The target is the tail assembly chaperone gp38 from Gammaproteobacteria.

Target sequence: MMIYFSATIGGFIPGEWRVDGTYTDETWPTDAVLLTDIESVEFWKRTAPSGKMLGSVKYRPVWVDLPTPTAVEVASQKAGFVAQAKLKKSKLISDARDEIEILKDRIELGQDKADELKLWKSYRIALDDIDVSAAPDIMWPQLPE

Starting minibinder sequence: SREEVERLIRELAEALARRDHKGFGRLALEAGRAAAALDEARRTGRIPPGEPDALELMLRLRRALQALGQRWTDVMEEDQERR

The two are predicted to dock like this:
């Protein structure tokens, strides 16, 4: 019934495991503290309240608010969205180019594909017009039927 | 780094599956230190290159450590009861 909390591992260890060989001096966290009875009821085998996560203050367990992104993290996330949009735009334009070349070959061989070619060309132009710096708020054109 | 977080989570799960108590204990300390380092880096603006999701990685590592730690406790209690 003795339970230790370690801020390092962000978790709890039954005290029995300190002495029965389950944990050694090398694996036992040096910041482990024995929980009070009240702390054991509040934290041991308990799910965090909504909007909270397990944290620590002065080596003791506390329910803390989930952290929010910093301004630097927001900027980095935006850069990631732009990079992903660039890759998607490039792939879709390449795919459209391949379809357009196939459709041109079919028309040269006498097949009736002029309307479909026009749709794929319009799709490629819509893709080319996309401003990837607006990611993630991009309206991707729908694939031609 | 994302690769390091994924390695730590995988190795914790493997140690759990093998019932490697010494290995699990060492990996838990390593994972805890990695999560603390990520949190410090994000709070001070020292984000590792190629790691735009430091908050996500820190939370993923913390959550995995807590879930695997709880499962570890359950497995060890079950093994003691079988004796």
């Amino acid at each position: 019934m003795m339970i230790y909390f370690s801020a390092t591992i962000g978790g709890f260890i039954p005290g029995e495991w300190r002495v029965d060989g389950t944990y050694t001096d090398e694996t036992w966290p040096t910041d482990a503290v024995l929980l009070t009875d009240i702390e054991s009821v509040e934290f041991w085998k308990r799910t965090a309240p909504s909007g909270k996560m397990l944290g620590s203050v002065k080596y003791r367990p506390v329910w803390v608010d989930l952290p929010t992104p910093t301004a630097v993290e927001v900027a980095s996330q935006k850069a990631g969205f732009v990079a992903q949009a660039k890759l998607k735009k490039s792939k879709l334009i390449s795919d459209a180019r391949d379809e357009i070349e196939i459709l041109k070959d079919r028309i040269e061989l006498g097949q009736d594909k002029a309307d479909e070619l026009k749709l794929w060309k319009s799709y490629r132009i819509a893709l080319d017009d996309i401003d990837v710096s607006a990611a993630p708020d991009i309206m991707w054109p729908q694939l031609p039927e | 780094s994302r690769e390091e977080v994924e390695r730590l989570i995988r190795e914790l799960a493997e140690a759990l599956a093998r019932r490697d108590h010494k290995g699990f204990g060492r990996l838990a300390l390593e994972a805890g230190r990695a999560a603390a380092a990520l949190d410090e880096a994000r709070r001070t603006g020292r984000i590792p290159p190629g790691e735009p999701d430091a908050l996500e990685l820190m939370l993923r590592l913390r959550r995995a450590l807590q879930a695997l730690g709880q499962r570890w406790t359950d497995v060890m209690e079950e093994d003691q009861e079988r004796r």

All structures and binding effects described here are computed predictions, and none has been measured.

## Mutant 1

Problem: What does M76Y, in the binder's third helix, do to the starting design, our first reference?

Solution: The mutant scores below the reference. Methionine rests against target W17, whereas tyrosine lies against target E16 and D20. Trading a nonpolar partner for acidic neighbors may explain the loss.

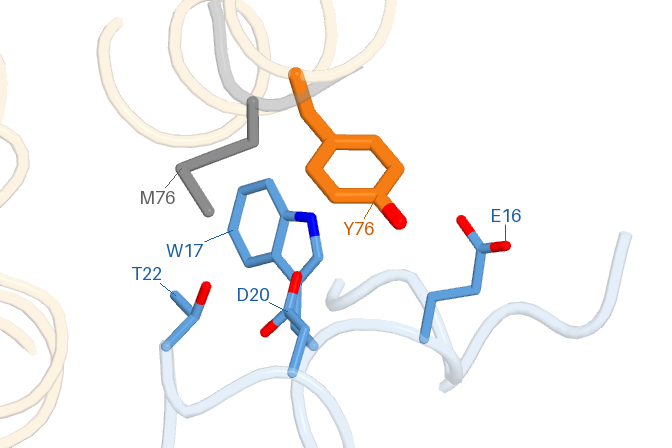
M76Y beside target E16, W17, D20 and T22, with the old side chain gray, the new one orange and target residues blue. Dashes in these pictures mark polar contacts in a single prediction; the text counts only contacts that most of the models share.

## Mutant 2

Problem: How does Q80E, near the end of helix 3, fare?

Solution: It is inferior by the score. Glutamine grazes target W17 and D20, but glutamate makes no lasting contact, perhaps because D20 repels its negative charge.

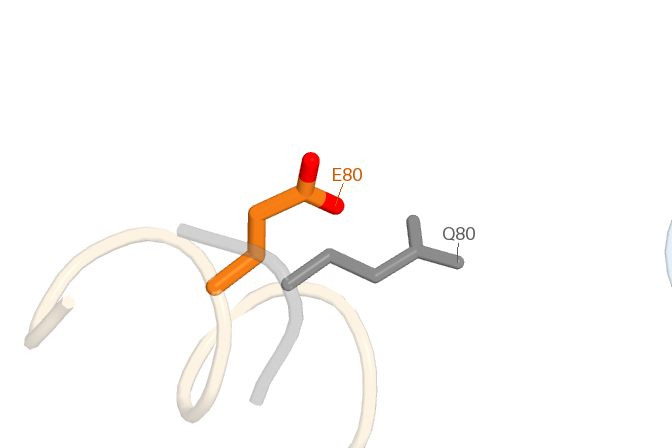
Q80E, with the old binder overlaid on the new pose and no target residue near enough to draw.

## Mutant 3

Problem: What comes of R62W/D74E, both in helix 3?

Solution: The pair scores below the reference. Arginine only brushes target A7, T8 and G10, while tryptophan settles against target M53. Position 74 loses its faint contact with target K45. Either edit could be responsible.

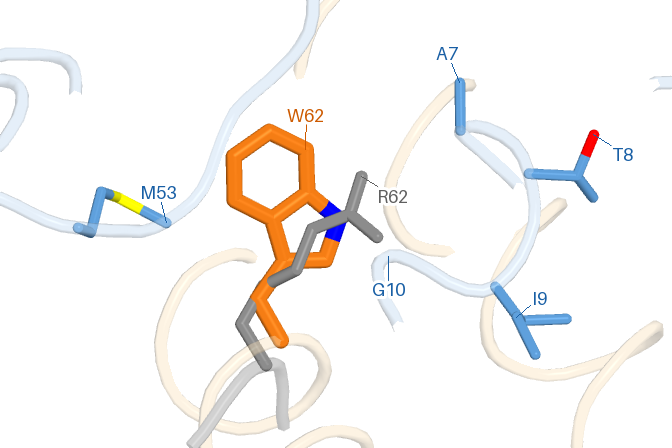
R62W with target A7, T8, I9, G10 and M53.

## Mutant 4

Problem: What happens with R62M alone?

Solution: It scores far below the reference. Methionine is long and flexible like arginine but uncharged, and the binder can no longer be placed reliably. Arginine's light contacts do not explain so large a drop.

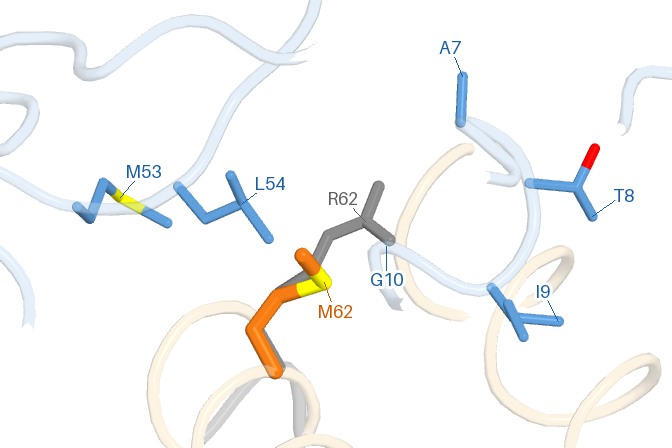
R62M overlaid on the earlier pose, with target A7, T8, I9, G10, M53 and L54.

## Mutant 5

Problem: How does L59M/E77I, in helix 3, compare?

Solution: By the score, it is inferior. Methionine keeps leucine's contacts with target M53 and P67, but isoleucine cannot replace glutamate's salt bridge to target K45. Binder L29 also leaves target I9. These losses may outweigh a new backbone hydrogen bond between binder G25 and target T22.

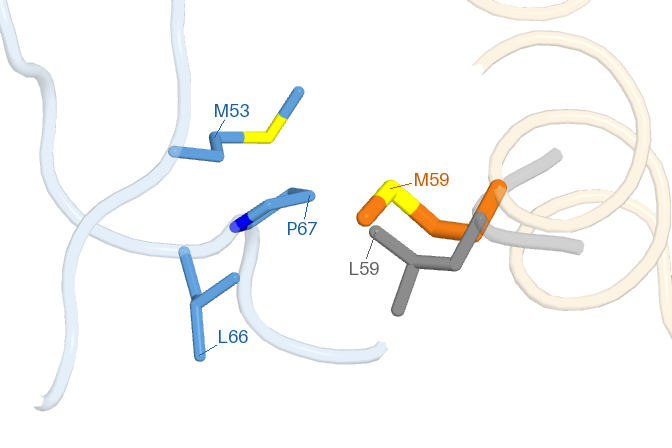
L59M with target M53, L66 and P67.

## Mutant 6

Problem: What is the effect of the adjacent edits M76F/E77R?

Solution: The mutant scores below the reference. Phenylalanine keeps target W17 and adds E16 and D20. Arginine reaches target M1 but puts a positive charge beside target K45, where there was a salt bridge. Repulsion is plausible, although the ring at 76 may also cost something.

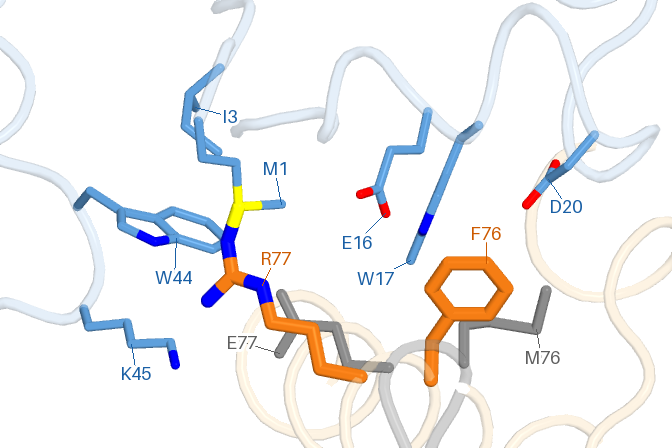
M76F/E77R with target M1, E16, W17, D20, W44 and K45.

## Mutant 7

Problem: Where does R26I/D74H, spanning helices 2 and 3, stand?

Solution: It is inferior by the score, and its pose is uncertain. Isoleucine cannot form arginine's salt bridge with target E26, and histidine removes a negative charge near target K45. Either lost attraction could matter.

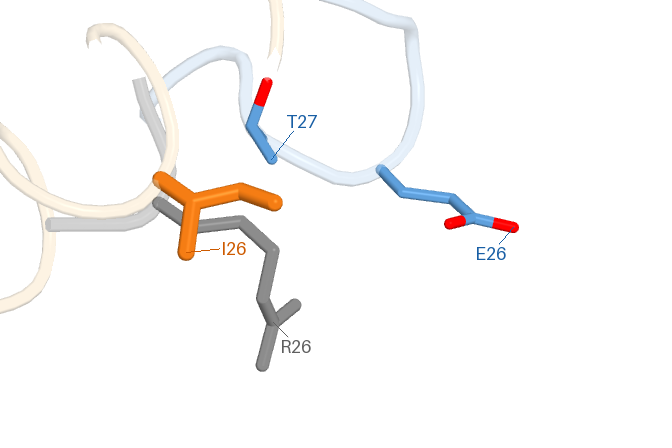
R26I with target E26 and T27.

## Mutant 8

Problem: What follows from K22Q in helix 2 together with A54P/G69I in helix 3?

Solution: K22Q/A54P/G69I scores above the reference and replaces it. Glycine 69 had no stable partner, whereas isoleucine nestles against target P14, W17 and W44. Proline 54 presses on target E73, which alanine only skimmed. Position 22 stays peripheral, moving from target T27 toward D20, G21 and T22. Covering the nonpolar patch is an appealing explanation, but no edit is tested alone.

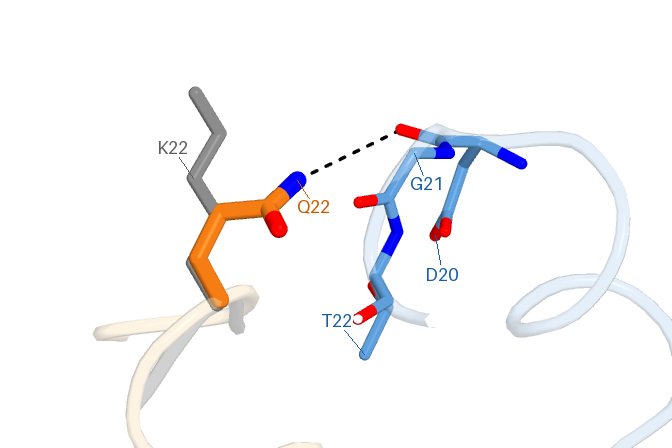
K22Q with target D20, G21 and T22, the old binder overlaid on the new pose.

## Mutant 9

Problem: What does G25I, in helix 2, change?

Solution: It scores about level with the reference, which is kept. Glycine's backbone hydrogen bond to target Y23 gives way to side-chain contact with target T22, Y23 and T27. The binder shifts, and its F24 and A28 leave target W17, so gains and losses may cancel.

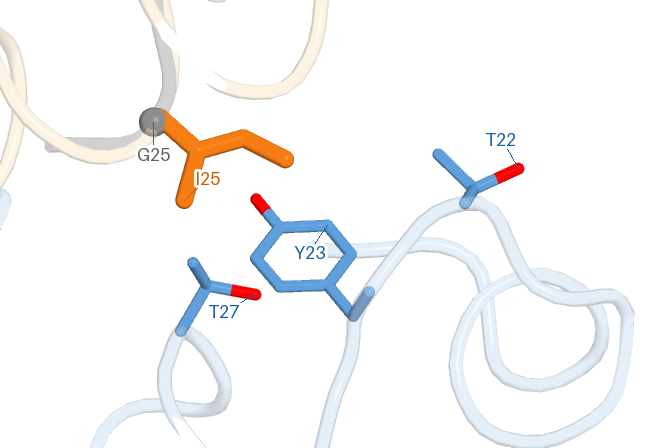
G25I with target T22, Y23 and T27, the old binder overlaid on the new pose.

## Mutant 10

Problem: How does R62Y perform in helix 3?

Solution: It is far inferior by the score, with no dependable pose. Arginine only skims target T8, I9, G10 and M53, so the contacts leave the result unexplained. Every replacement so far removes its positive charge, which may matter.

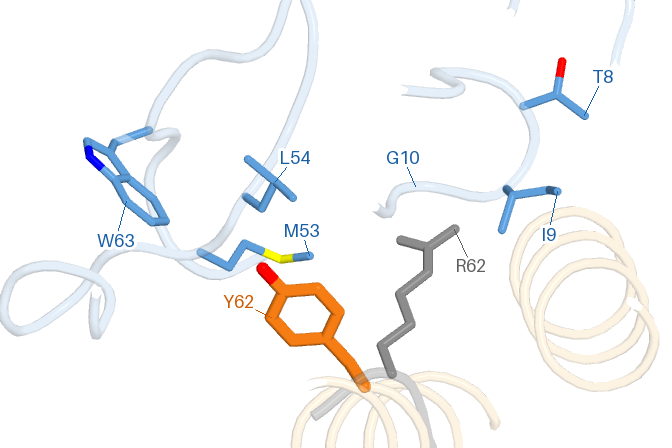
R62Y overlaid on the earlier pose, with target T8, I9, G10, M53, L54 and W63.

## Mutant 11

Problem: What results from R26Y/L29I/I69V, across helices 2 and 3?

Solution: The mutant scores far below the reference and cannot be positioned with confidence. In the reference, binder R26 grazes target Y23, L29 lies against target Y23 and T27, and I69 covers the tryptophan patch. Branching nearer the backbone at 29 or shortening 69 could spoil the fit, but the three effects are inseparable.

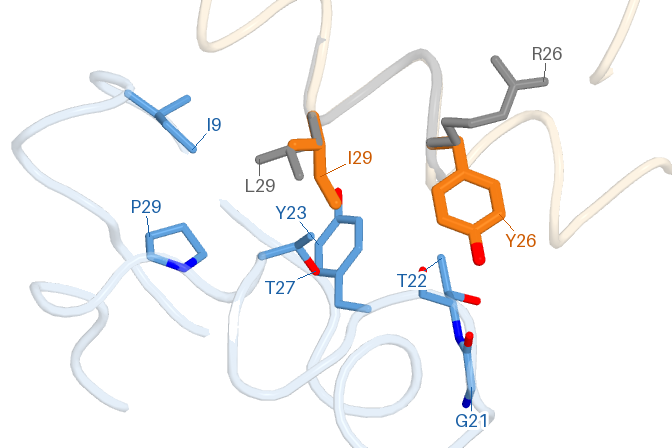
R26Y/L29I overlaid on the earlier pose, with target I9, G21, T22, Y23, T27 and P29.

## Mutant 12

Problem: How do F24Y/R42Y in helix 2 and L55I in helix 3 fare together?

Solution: They score below the reference. Position 24 keeps target W17. Tyrosine 42 lies along target P67, T68 and P69, giving up arginine's salt bridge to E73 and hydrogen bond to the T68 backbone. Of leucine's partners, target P67 to P69, isoleucine 55 retains only P67. The binder shifts, perhaps because this anchor loosens.

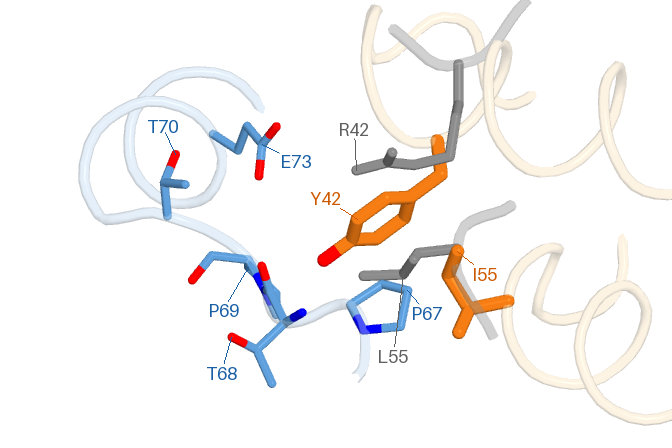
R42Y/L55I with target P67, T68, P69, T70 and E73.

## Mutant 13

Problem: What does W72R/E77L do in helix 3?

Solution: It is superior by the score and becomes the reference. Tryptophan lay against target E16 and W17; arginine keeps W17 and hydrogen-bonds to target T22, suiting a site that is both aromatic and polar. Glutamate 77 by now only brushed target M1 and K45, so leucine probably sacrifices little as it settles on M1. Neither edit can take sole credit.

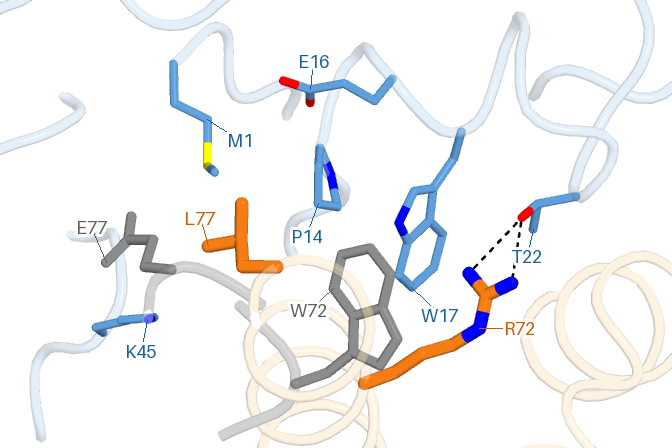
W72R/E77L with target M1, P14, E16, W17, T22 and K45.

## Mutant 14

Problem: What is the result of T44S, in helix 2?

Solution: The mutant scores above the reference and is carried forward. Neither side chain makes steady contact with the target, so the effect is presumably indirect. Binder R42 regains its hydrogen bond to the target T68 backbone, and binder L65 returns to target I9, though binder M58 leaves target M53.

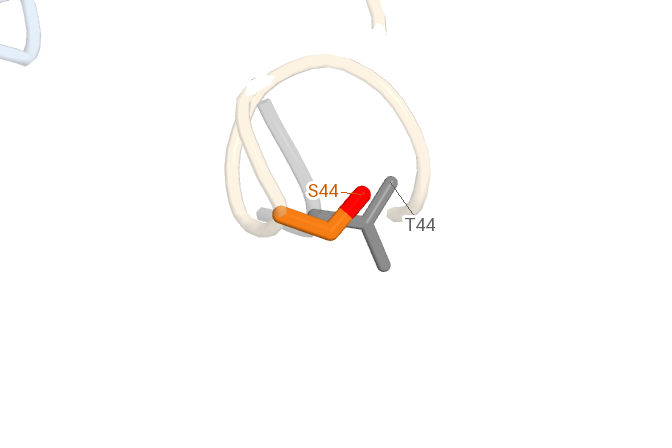
T44S, with no target residue near enough to draw.

## Mutant 15

Problem: How does R33D/E51R/L65R compare, editing helix 2, the following loop and helix 3?

Solution: By the score, it is far inferior. Positions 33 and 51 lose light contacts with target T8 and S76, respectively. Arginine 65 hydrogen-bonds to the backbone of target I9 instead of packing against that residue. The pose moves, and binder H21 and F24 lose their partners. The lost nonpolar contact and the charge reversals could all contribute.

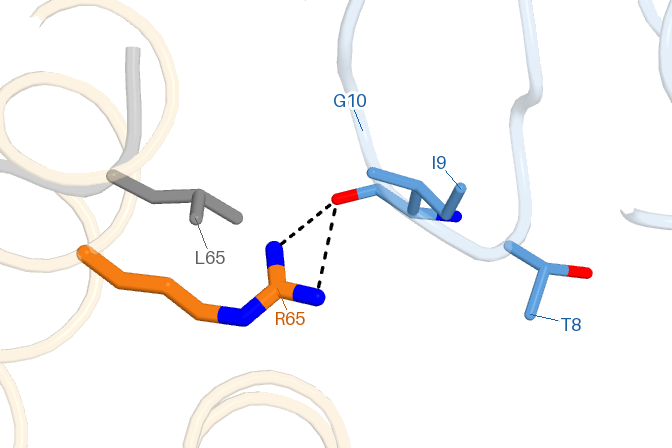
L65R with target T8, I9 and G10.

## Mutant 16

Problem: What comes of G25L in helix 2 with R72F in helix 3?

Solution: The score is roughly unchanged, and the reference stays. Leucine lies against target Y23 and T27, and phenylalanine against target W17, T22 and Y23. The hydrogen bonds of both old residues disappear, as do contacts from binder H21 and F24. Added packing seems only to offset these losses.

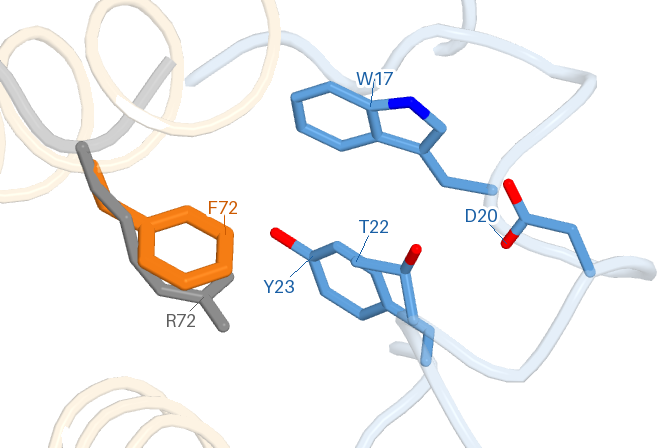
R72F with target W17, D20, T22 and Y23.

## Mutant 17

Problem: What happens with L29S/L65I, in helices 2 and 3?

Solution: It scores far below the reference. Leucine 29 fits against target I9, Y23 and P29, which the small, polar serine hardly reaches. Isoleucine 65 likewise only grazes target I9. Loosening both contacts with I9 probably accounts for much of the drop.

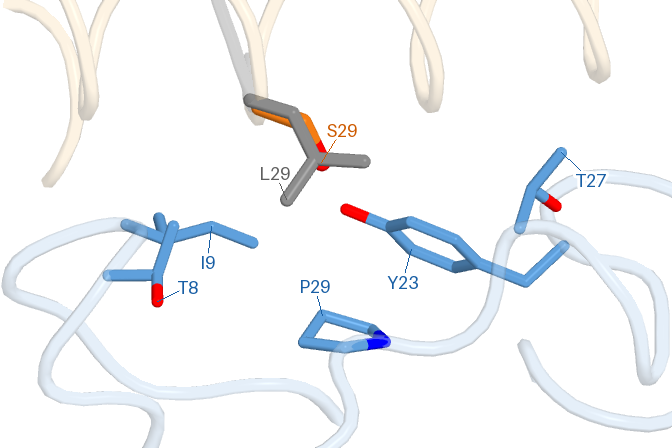
L29S with target T8, I9, Y23, T27 and P29.

## Mutant 18

Problem: How does L29N fare on its own?

Solution: It is inferior by the score. Asparagine hydrogen-bonds to target Y23 and the T27 backbone but gives up leucine's packing on target I9 and P29. Binder H21 and G25 also lose hydrogen bonds. The new polar contacts apparently cannot replace a well-fitted nonpolar side chain.

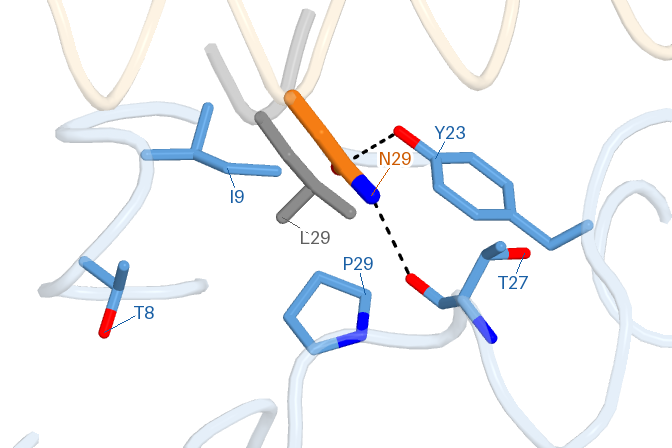
L29N with target T8, I9, Y23, T27 and P29.

## The best design and what the target favors

Mutant 14, carrying K22Q/T44S/A54P/G69I/W72R/E77L, is best overall. It scores far above the start and has a confidently predicted interface.

Final sequence: SREEVERLIRELAEALARRDHQGFGRLALEAGRAAAALDEARRSGRIPPGEPDPLELMLRLRRALQALIQRRTDVMLEDQERR

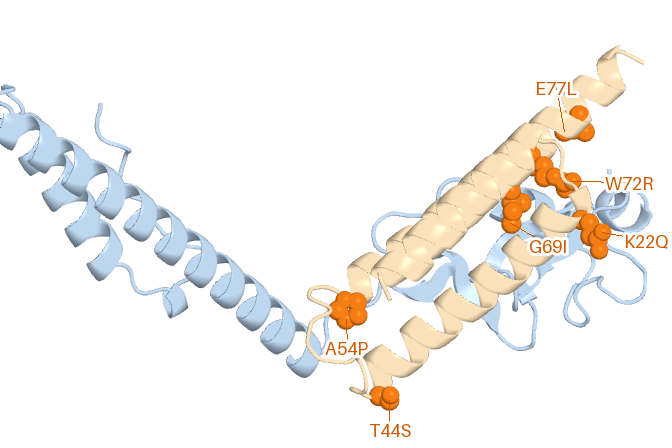
The final complex, with the target pale blue, the binder pale orange and side chains that differ from the start as orange spheres.

The predictions favor nonpolar cover for two target patches. Binder F24, I69 and T73 meet the one around target W17 and W44, while binder L29 and L65 meet the one around target I9. Leucine at 29 has the most direct support. Binder L55 and L59 add packing around target P67, and L77 covers target M1.

Polar partners complete the modelled interface: binder R42 with target E73 and the T68 backbone, binder D74 with target K45, and binder R72 with target T22. Position 72 also accepts phenylalanine alongside G25L, and extra bulk at 25 brings no net gain.

The predictions favor keeping arginine at 62 despite its sparse contacts, methionine over an aromatic ring at 76, and serine over threonine at 44. They argue against polar residues at 29, an acid at 80 near target E16 and D20, and, less certainly, a positive charge beside target K45. Preferences drawn from combined edits remain tentative.